The target is a response regulator from the Bacteroidota/Chlorobiota group.

Target sequence: MNYEKKILLVDDDIDILEQNRILFESEGFEVAIAETSNDGYEKFLEFKPACAVIDLMMEEYDSGFVLAHKIKKHPMGKKIPVYIVTAVASQTGMQFESMTPEEQEWINADDVLNKPVVLEEIISRISDFYEKQTS

Starting nanobody, numbered sequentially along the chain: QVQLQESGGGLVQAGGSLRLSCAASGRTFRIIKVGWFRQAPGKEREFVAAIIVRVGLTNYADSVKGRFTISRDNAKNTVYLQMNSLKPEDTAVYYCAAIVLIGPNQIYAYWGQGTQVTVSS

Co-folded model of the target and the binder:
Amino acid sequence: MNYEKKILLVDDDIDILEQNRILFESEGFEVAIAETSNDGYEKFLEFKPACAVIDLMMEEYDSGFVLAHKIKKHPMGKKIPVYIVTAVASQTGMQFESMTPEEQEWINADDVLNKPVVLEEIISRISDFYEKQTS
Amino acid sequence: QVQLQESGGGLVQAGGSLRLSCAASGRTFRIIKVGWFRQAPGKEREFVAAIIVRVGLTNYADSVKGRFTISRDNAKNTVYLQMNSLKPEDTAVYYCAAIVLIGPNQIYAYWGQGTQVTVSS
């Protein structure tokens, strides 16, 4: 583990944000929250998180992809895991939960995950991301 | 269901240009993002370029930056790949793929059939 426990949560549902904030704080994370893509990007610059979890649909149907794109284009953002979450990420045929490097490059996010957010799964993914950077 | 159809491939001499099109059709859907990929015989498929269609944000593989431009025409549900200064190593089957919103907060990825681009020296 070689990362600060700082996480950015972006979702237009304040109840979900507060539920997830409590969960991550119980595991020792400092949490920043935002309710829109624009506020999320401002928070990213200001808070400098070690990880971001972004809801797919907020003020627009593509808001999660737009925010993830902007974060991953930024030099700080290239170095952190960014996850997009949605109610259903896959249908018959294709899964997003274990993206190949090719898929990650065109999607500009490290994974697309199903709601609800599972705390242990996110922590495991963050740890795996940072371990790959040190190998 | 959504279907993607690539077109615009062909044979061109090195230094030339081609424009590929990716047209989307099908039942109720919203396209979020379109990507172009390519695969030469015996090689793994590689990423070329992508665009978030509503806002026009783009990203490119390093090997094509400055030579290829991705763009969209949302009225036609079509994405284009303008390929300039083509090289023999650009020879491949080119595929488009789309991330599409199908139902309430449901996304799915669709792939086209591919179009051949051949660049002669």
């Amino acid at each position: 583990m070689n990362y600060e426990k700082k996480i950015l949560l972006v979702d237009d549902d304040i109840d979900i944000l507060e539920q997830n904030r409590i969960l991550f704080e119980s595991e020792g994370f400092e949490v920043a929250i935002a309710e829109t893509s624009n506020d999320g990007y401002e928070k990213f610059l200001e808070f400098k998180p070690a990880c971001a979890v972004i809801d797919l649909m907020m003020e627009e149907y593509d808001s999660g992809f737009v925010l993830a794109h902007k974060i991953k284009k930024h030099p700080m953002g290239k170095k952190i895991p960014v996850y997009i979450v949605t109610a259903v990420a896959s249908q018959t045929g294709m899964q997003f939960e274990s993206m190949t490097p090719e898929e990650q490059e065109w999607i500009n996010a490290d994974d697309v995950l199903n709601k609800p957010v599972v705390l242990e799964e996110i922590i495991s993914r963050i740890s795996d991301f940072y371990e790959k950077q040190t190998s | 269901q959504v279907q993607l159809q690539e077109s615009g491939g062909g044979l061109v001499q090195a230094g030339g240009s081609l424009r590929l099109s990716c047209a989307a059709s099908g039942r109720t859907f919203r396209i979020i993002k379109v990507g172009w990929f390519r695969q030469a015989p015996g090689k793994e498929r590689e990423f070329v370029a992508a665009i978030i269609v509503r806002v026009g944000l783009t990203n490119y593989a390093d090997s094509v930056k400055g030579r290829f431009t991705i763009s969209r025409d949302n009225a036609k549900n079509t994405v284009y790949l303008q390929m300039n200064s083509l090289k023999p190593e650009d020879t491949a089957v080119y595929y488009c793929a789309a991330i599409v919103l199908i139902g309430p907060n449901q996304i799915y990825a669709y792939w086209g059939q591919g179009t051949q681009v051949t660049v002669s020296s």

All structures and effects on binding described here are computed predictions, and none was measured.

## Design 1: Arg54His and Leu101Val

With Arg54His and Leu101Val, the nanobody was predicted to bind more loosely than the starting design, which remained the current lead. In CDR2, Arg54 had lain against target Glu60, Tyr61 and Asp62, forming a salt bridge with the aspartate. Histidine kept those neighbours but offered only a hydrogen bond. In CDR3, Val101 still reached target Met57 and Tyr61, so the lost charge pair seemed the likelier cost.

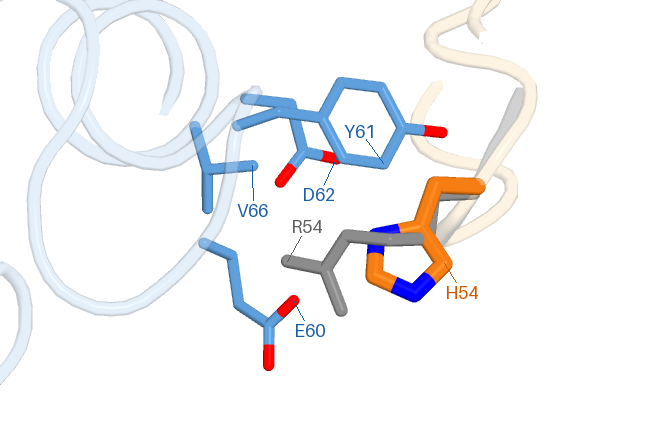
Arg54His beside target Glu60, Tyr61 and Asp62, with the old side chain gray, the new one orange and target residues blue. Dashes in these pictures mark polar contacts in a single prediction; a bond that most other predictions lack is treated as absent in the text.

## Design 2: Arg30Lys and Tyr108Trp

Arg30Lys with Tyr108Trp gave a severely impaired binder in the prediction. Arg30 had rested on target Tyr61, while Tyr108 had touched target Ser90 and Thr92 and hydrogen-bonded to the latter's backbone. The variant could not be placed reliably, leaving no new contacts to explain the loss.

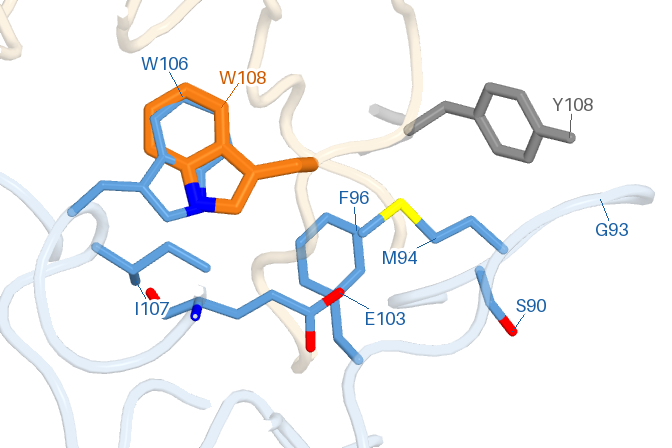
Tyr108Trp, laid onto the earlier pose, near target Ser90, Met94 and Phe96.

## Design 3: Ile52Pro and Leu57Ala

The modelled interface for Ile52Pro and Leu57Ala was far worse than the current lead's. Ile52 had covered Phe65, Val66 and His69 on a target helix, with Leu57 also meeting His69. No dependable binding mode emerged. Plausibly the replacements removed too much nonpolar surface, or proline distorted CDR2.

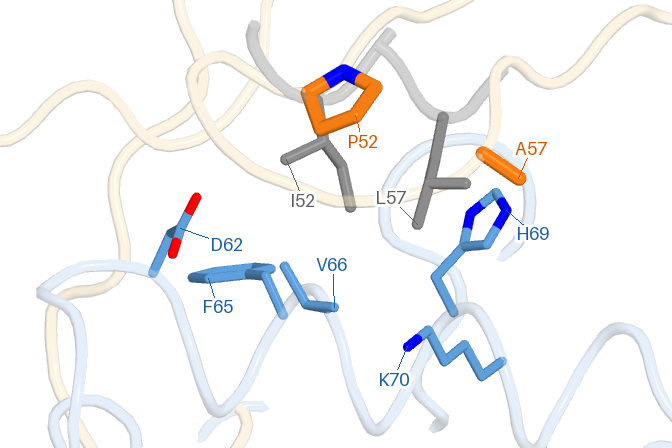
Ile52Pro and Leu57Ala, laid onto the earlier pose, near target Phe65, Val66 and His69.

## Design 4: Ile52Leu and Ile99Phe

Predicted binding strength with Ile52Leu and Ile99Phe was lower than for the current lead. Leu52 kept the same helix contacts, and Phe99 added target Met94 to the Phe65, Phe96, Trp106 and Ile107 that isoleucine had reached. Farther along CDR3, however, Asn105 lost its packing and hydrogen bonds with target Thr86. The larger ring may have displaced the loop, though neither replacement was tested alone.

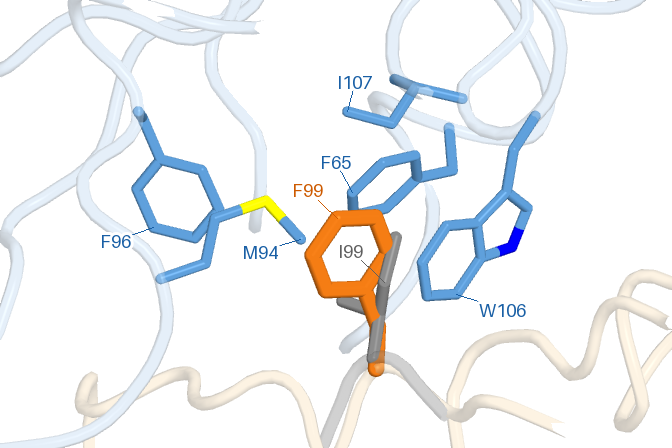
Ile99Phe among target Phe65, Met94, Phe96, Trp106 and Ile107.

## Design 5: Ile52Asn and Gln106His

Introduced together, Ile52Asn and Gln106His were a major setback for predicted binding. Gln106 had leaned on target Val88 and Ile52 on the target helix around Phe65, but the new complex was too uncertain to interpret. A polar amide at binder position 52 would be expected to suit that largely hydrophobic patch poorly.

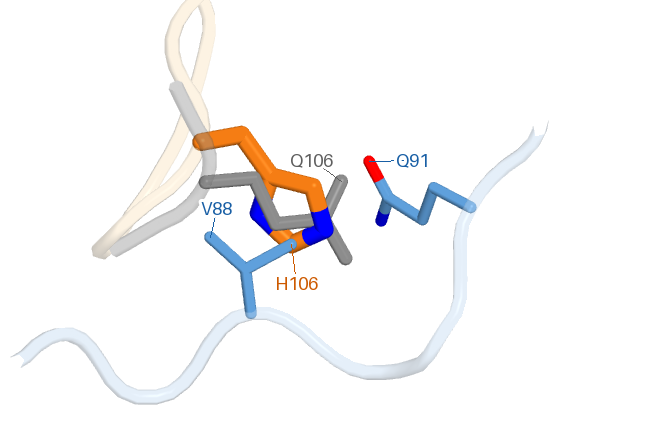
Gln106His beside target Val88 and Gln91.

## Design 6: Lys33His and Tyr108Phe

The design with Lys33His and Tyr108Phe was predicted to bind more tightly and became the current lead. In CDR1, Lys33 had touched target Trp106 and hydrogen-bonded to the backbone there and at Ile107. His33 still bonded to Trp106 and now packed against Phe65 and Ile107 too. Phe108, lacking the hydroxyl, lost the bond to target Thr92 and only grazed the surface. The likelier source of the gain was histidine, whose polar ring can both pack among aromatics and hydrogen-bond.

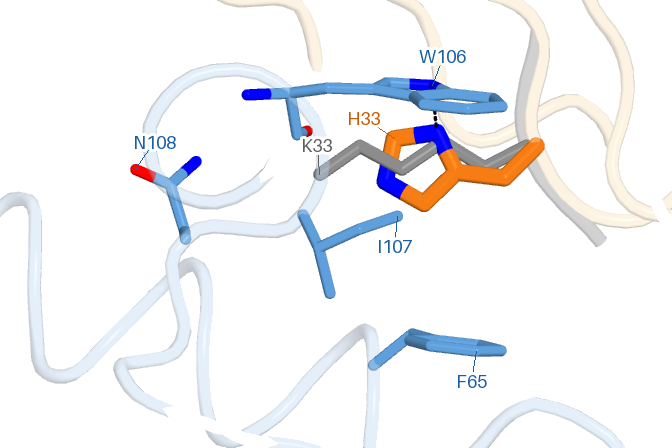
Lys33His beside target Phe65, Trp106 and Ile107.

## Design 7: Ile52Tyr and Ile99Val

The computed verdict on Ile52Tyr with Ile99Val was a greatly impaired binder. Tyr52 kept its helix contacts and even gained a hydrogen bond to the backbone of target Ile107. But the shorter Val99 retained only target Trp106, losing Phe65 and Ile107, and binder His33 also came away from Phe65. The extra bond apparently could not compensate for thinner central packing.

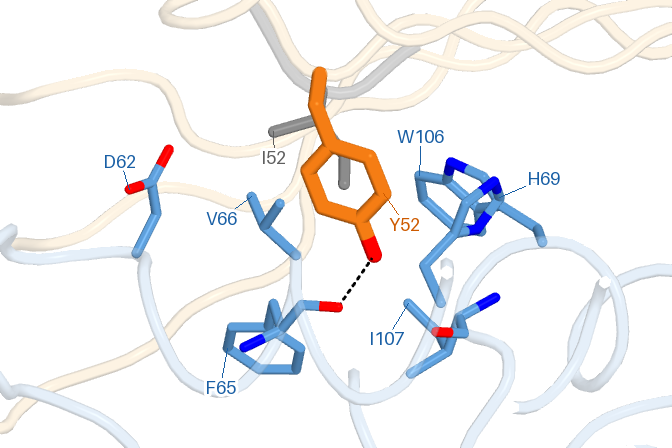
Ile52Tyr near target Phe65, Val66, His69 and Ile107.

## Design 8: Asn105Asp and Ala109Pro

With Asn105Asp and Ala109Pro, the modelled interface was better than the current lead's, and both were carried forward. Ala109 had only brushed target Thr92, whereas proline settled against Met94 and Phe96. Asn105, which by then rested on target Val88, became an aspartate that scarcely reached Met57. Proline's nonpolar contact, perhaps with a stiffer CDR3, was the more plausible benefit, although the pair was not separated.

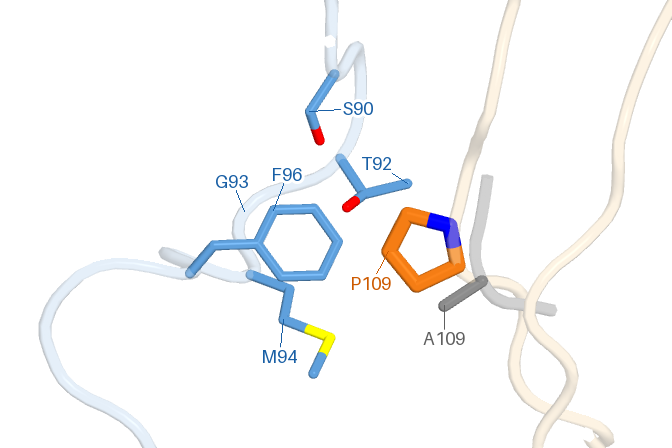
Ala109Pro beside target Thr92, Met94 and Phe96.

## Design 9: Gln106Val and Phe108Gly

Computed binding strength rose with Gln106Val and Phe108Gly, making this the current lead. Gln106 had held no stable contact, but valine packed against target Leu56 and Met57 and made a main-chain hydrogen bond with Met94. Gly108 gave up the ring's contact with target Ser90 and paired its backbone with that of Gln95. CDR3 seemed to have reseated along this target loop, possibly helped by glycine's flexibility and valine's preference for an extended backbone.

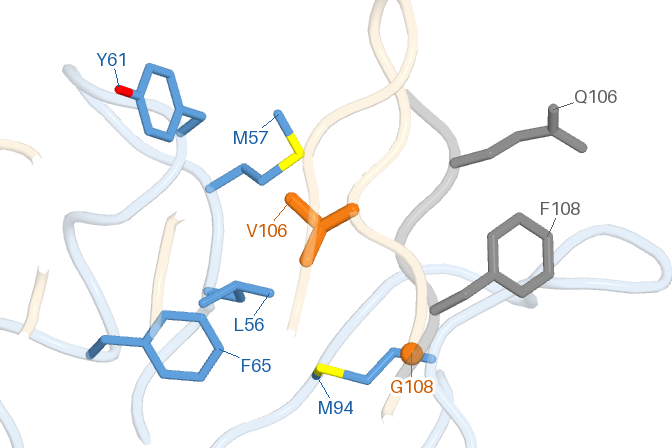
Gln106Val and Phe108Gly, with the old binder laid onto the new pose, near target Leu56, Met57 and Met94.

## Design 10: His33Ile and Leu57Thr

His33Ile with Leu57Thr was predicted to bind far more loosely than the current lead. Ile33 still touched target Phe65 and Trp106, but lost Ile107 and could not hydrogen-bond to Trp106 as histidine had. Thr57 stayed on target His69, with less nonpolar surface to offer. Either replacement could have contributed.

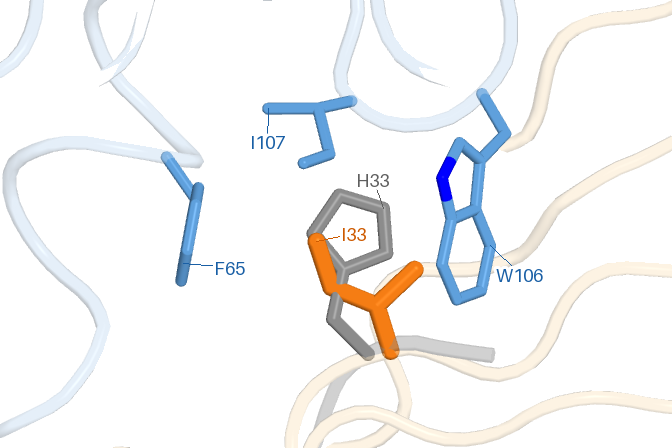
His33Ile beside target Phe65, Trp106 and Ile107.

## Design 11: His33Val and Val106His

His33Val and Val106His yielded an impaired binder in the prediction. Like isoleucine, Val33 lost the hydrogen bond to target Trp106 and the contact with Ile107. Binder His106 stayed against target Leu56 and Met57 and touched Met94, but traded the main-chain pairing with Met94 for a bond to the Tyr61 backbone. That new bond apparently did not offset the losses.

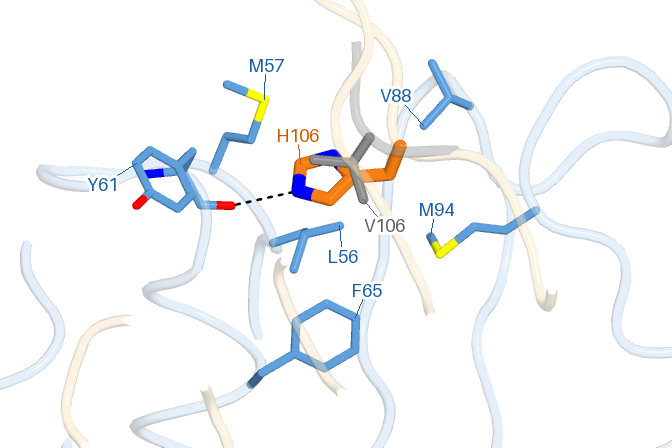
Val106His among target Leu56, Met57, Tyr61 and Met94.

## Design 12: Ile52Val and Arg54Tyr

The computed interface for Ile52Val and Arg54Tyr was much worse than the current lead's. Val52 touched target Asp62 and Phe65 but no longer Val66 or His69. Tyr54 made a backbone hydrogen bond to target Asp62, while the salt bridge and the contacts with Glu60 and Tyr61 disappeared. CDR2 thus lost both packing and charge pairing, and both may have mattered.

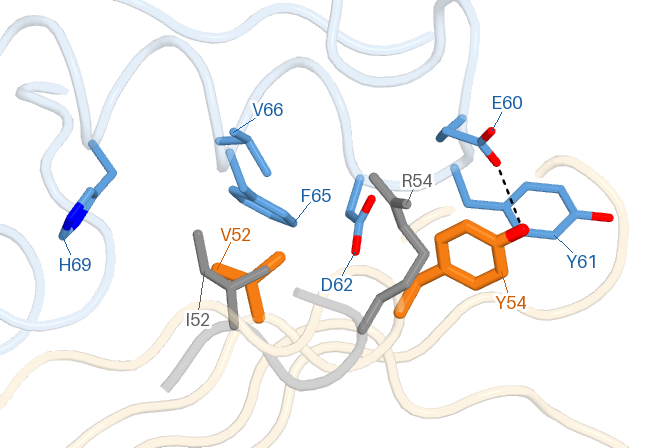
Arg54Tyr and Ile52Val near target Glu60, Tyr61, Asp62, Phe65, Val66 and His69.

## Design 13: Arg54Glu and Ile99Val

Expected binding strength with Arg54Glu and Ile99Val fell below the current lead's. Glu54 lost the salt bridge and made only glancing contact with target Asp62, whereas Val99 this time kept all of isoleucine's partners. That pointed to the charge reversal, which put a carboxylate near the target's acidic Glu60 and Asp62.

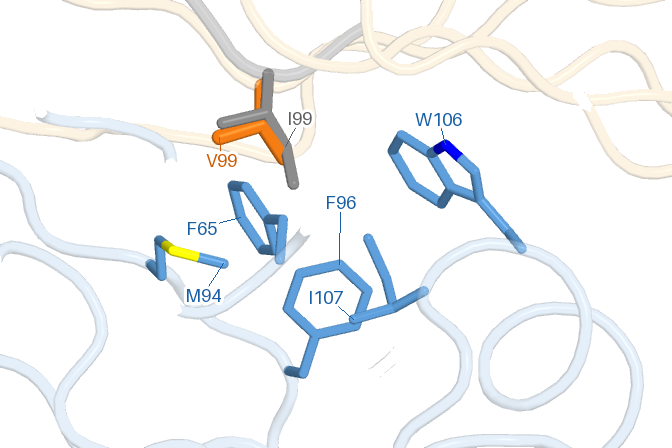
Ile99Val among target Phe65, Met94, Phe96 and Trp106.

## Design 14: Ile32Val and Gly35Asp

Ile32Val and Gly35Asp were a large setback for modelled binding. Ile32 had lain on target Tyr61, and Gly35 had just reached target Trp106. The variant had no trustworthy placement, so the cause remained uncertain, but aspartate may have forced bulk and charge into a tight space beside the indole.

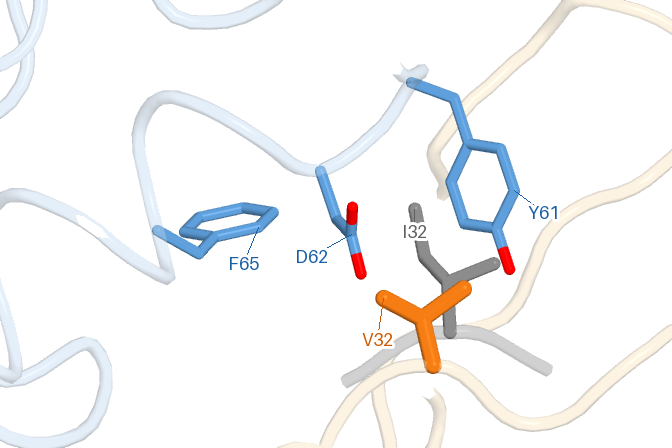
Ile32Val near target Tyr61, Asp62 and Phe65.

## Design 15: His33Leu and Gly108Tyr

With His33Leu and Gly108Tyr, predicted binding was far looser than for the current lead. Leu33 kept all of histidine's packing partners but not its hydrogen bond to target Trp106. Tyr108 touched target Thr92 and lost the backbone pairing with Gln95, while binder Val106 left target Leu56 and Met57. The original tyrosine seemed no longer to suit the reseated loop.

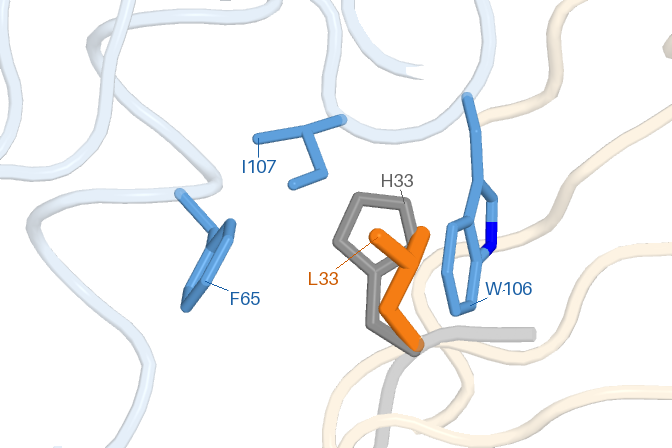
His33Leu beside target Phe65, Trp106 and Ile107.

## Design 16: His33Trp and Leu101Trp

The prediction for His33Trp with Leu101Trp was a badly impaired binder. Trp33 kept the packing but lost the hydrogen bond to target Trp106, and Trp101 reached target Met57 as well as Tyr61. Meanwhile, binder Ile99, Val106 and Pro109 lost target Phe65, Met57 and Phe96, respectively, suggesting that the bulky rings disturbed the surrounding fit.

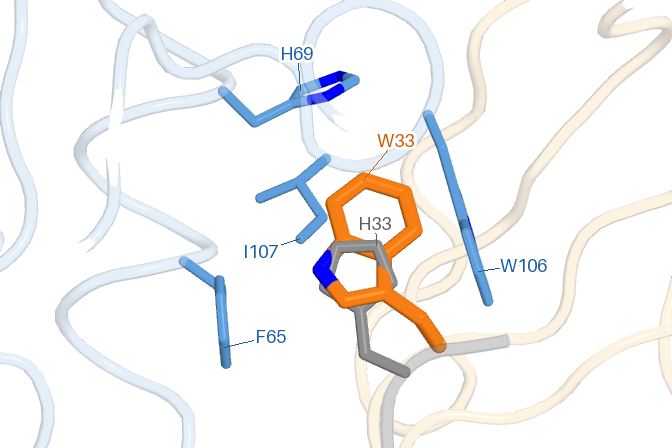
His33Trp near target Phe65, His69, Trp106 and Ile107.

## The final design

Design 9 was the best overall, with a confidently modelled interface and far better predicted binding than the start. It carried Lys33His, Asn105Asp, Gln106Val, Tyr108Gly (by way of phenylalanine) and Ala109Pro.

Final sequence: QVQLQESGGGLVQAGGSLRLSCAASGRTFRIIHVGWFRQAPGKEREFVAAIIVRVGLTNYADSVKGRFTISRDNAKNTVYLQMNSLKPEDTAVYYCAAIVLIGPDVIGPYWGQGTQVTVSS

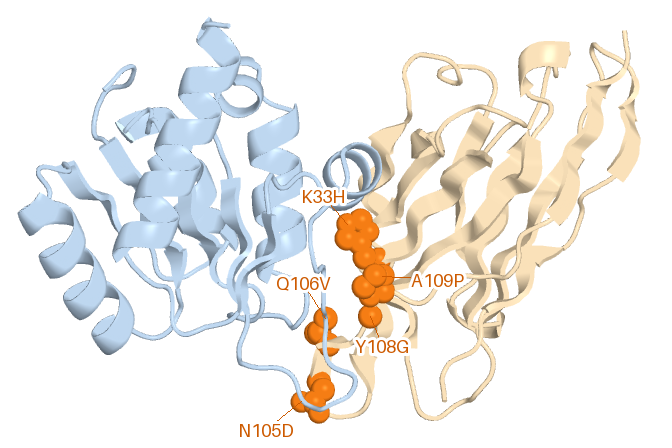
The final complex, with the target pale blue, the binder pale orange and side chains that differ from the start as orange spheres.

## What the target wants

The predictions favored close packing around target Phe65, Phe96 and Trp106, supplied by binder His33, Ile99 and Pro109, with framework Phe37 and Phe47 also enclosing the tryptophan. Histidine at 33 appeared best because it combined ring packing with a hydrogen bond. In CDR2, they favored Ile52 and Leu57 on the target helix and a positive Arg54 opposite target Asp62. In CDR3, a compact hydrophobe at 106 and glycine at 108 accompanied backbone pairing with target Met94 and Gln95.

Because replacements came in pairs, these individual preferences remain inferences. With that caution, the predictions argued against aliphatic residues or tryptophan at binder position 33, charge at 35, reshaping Ile52, removing the positive charge at 54, and large aromatics at 99, 101 or 108.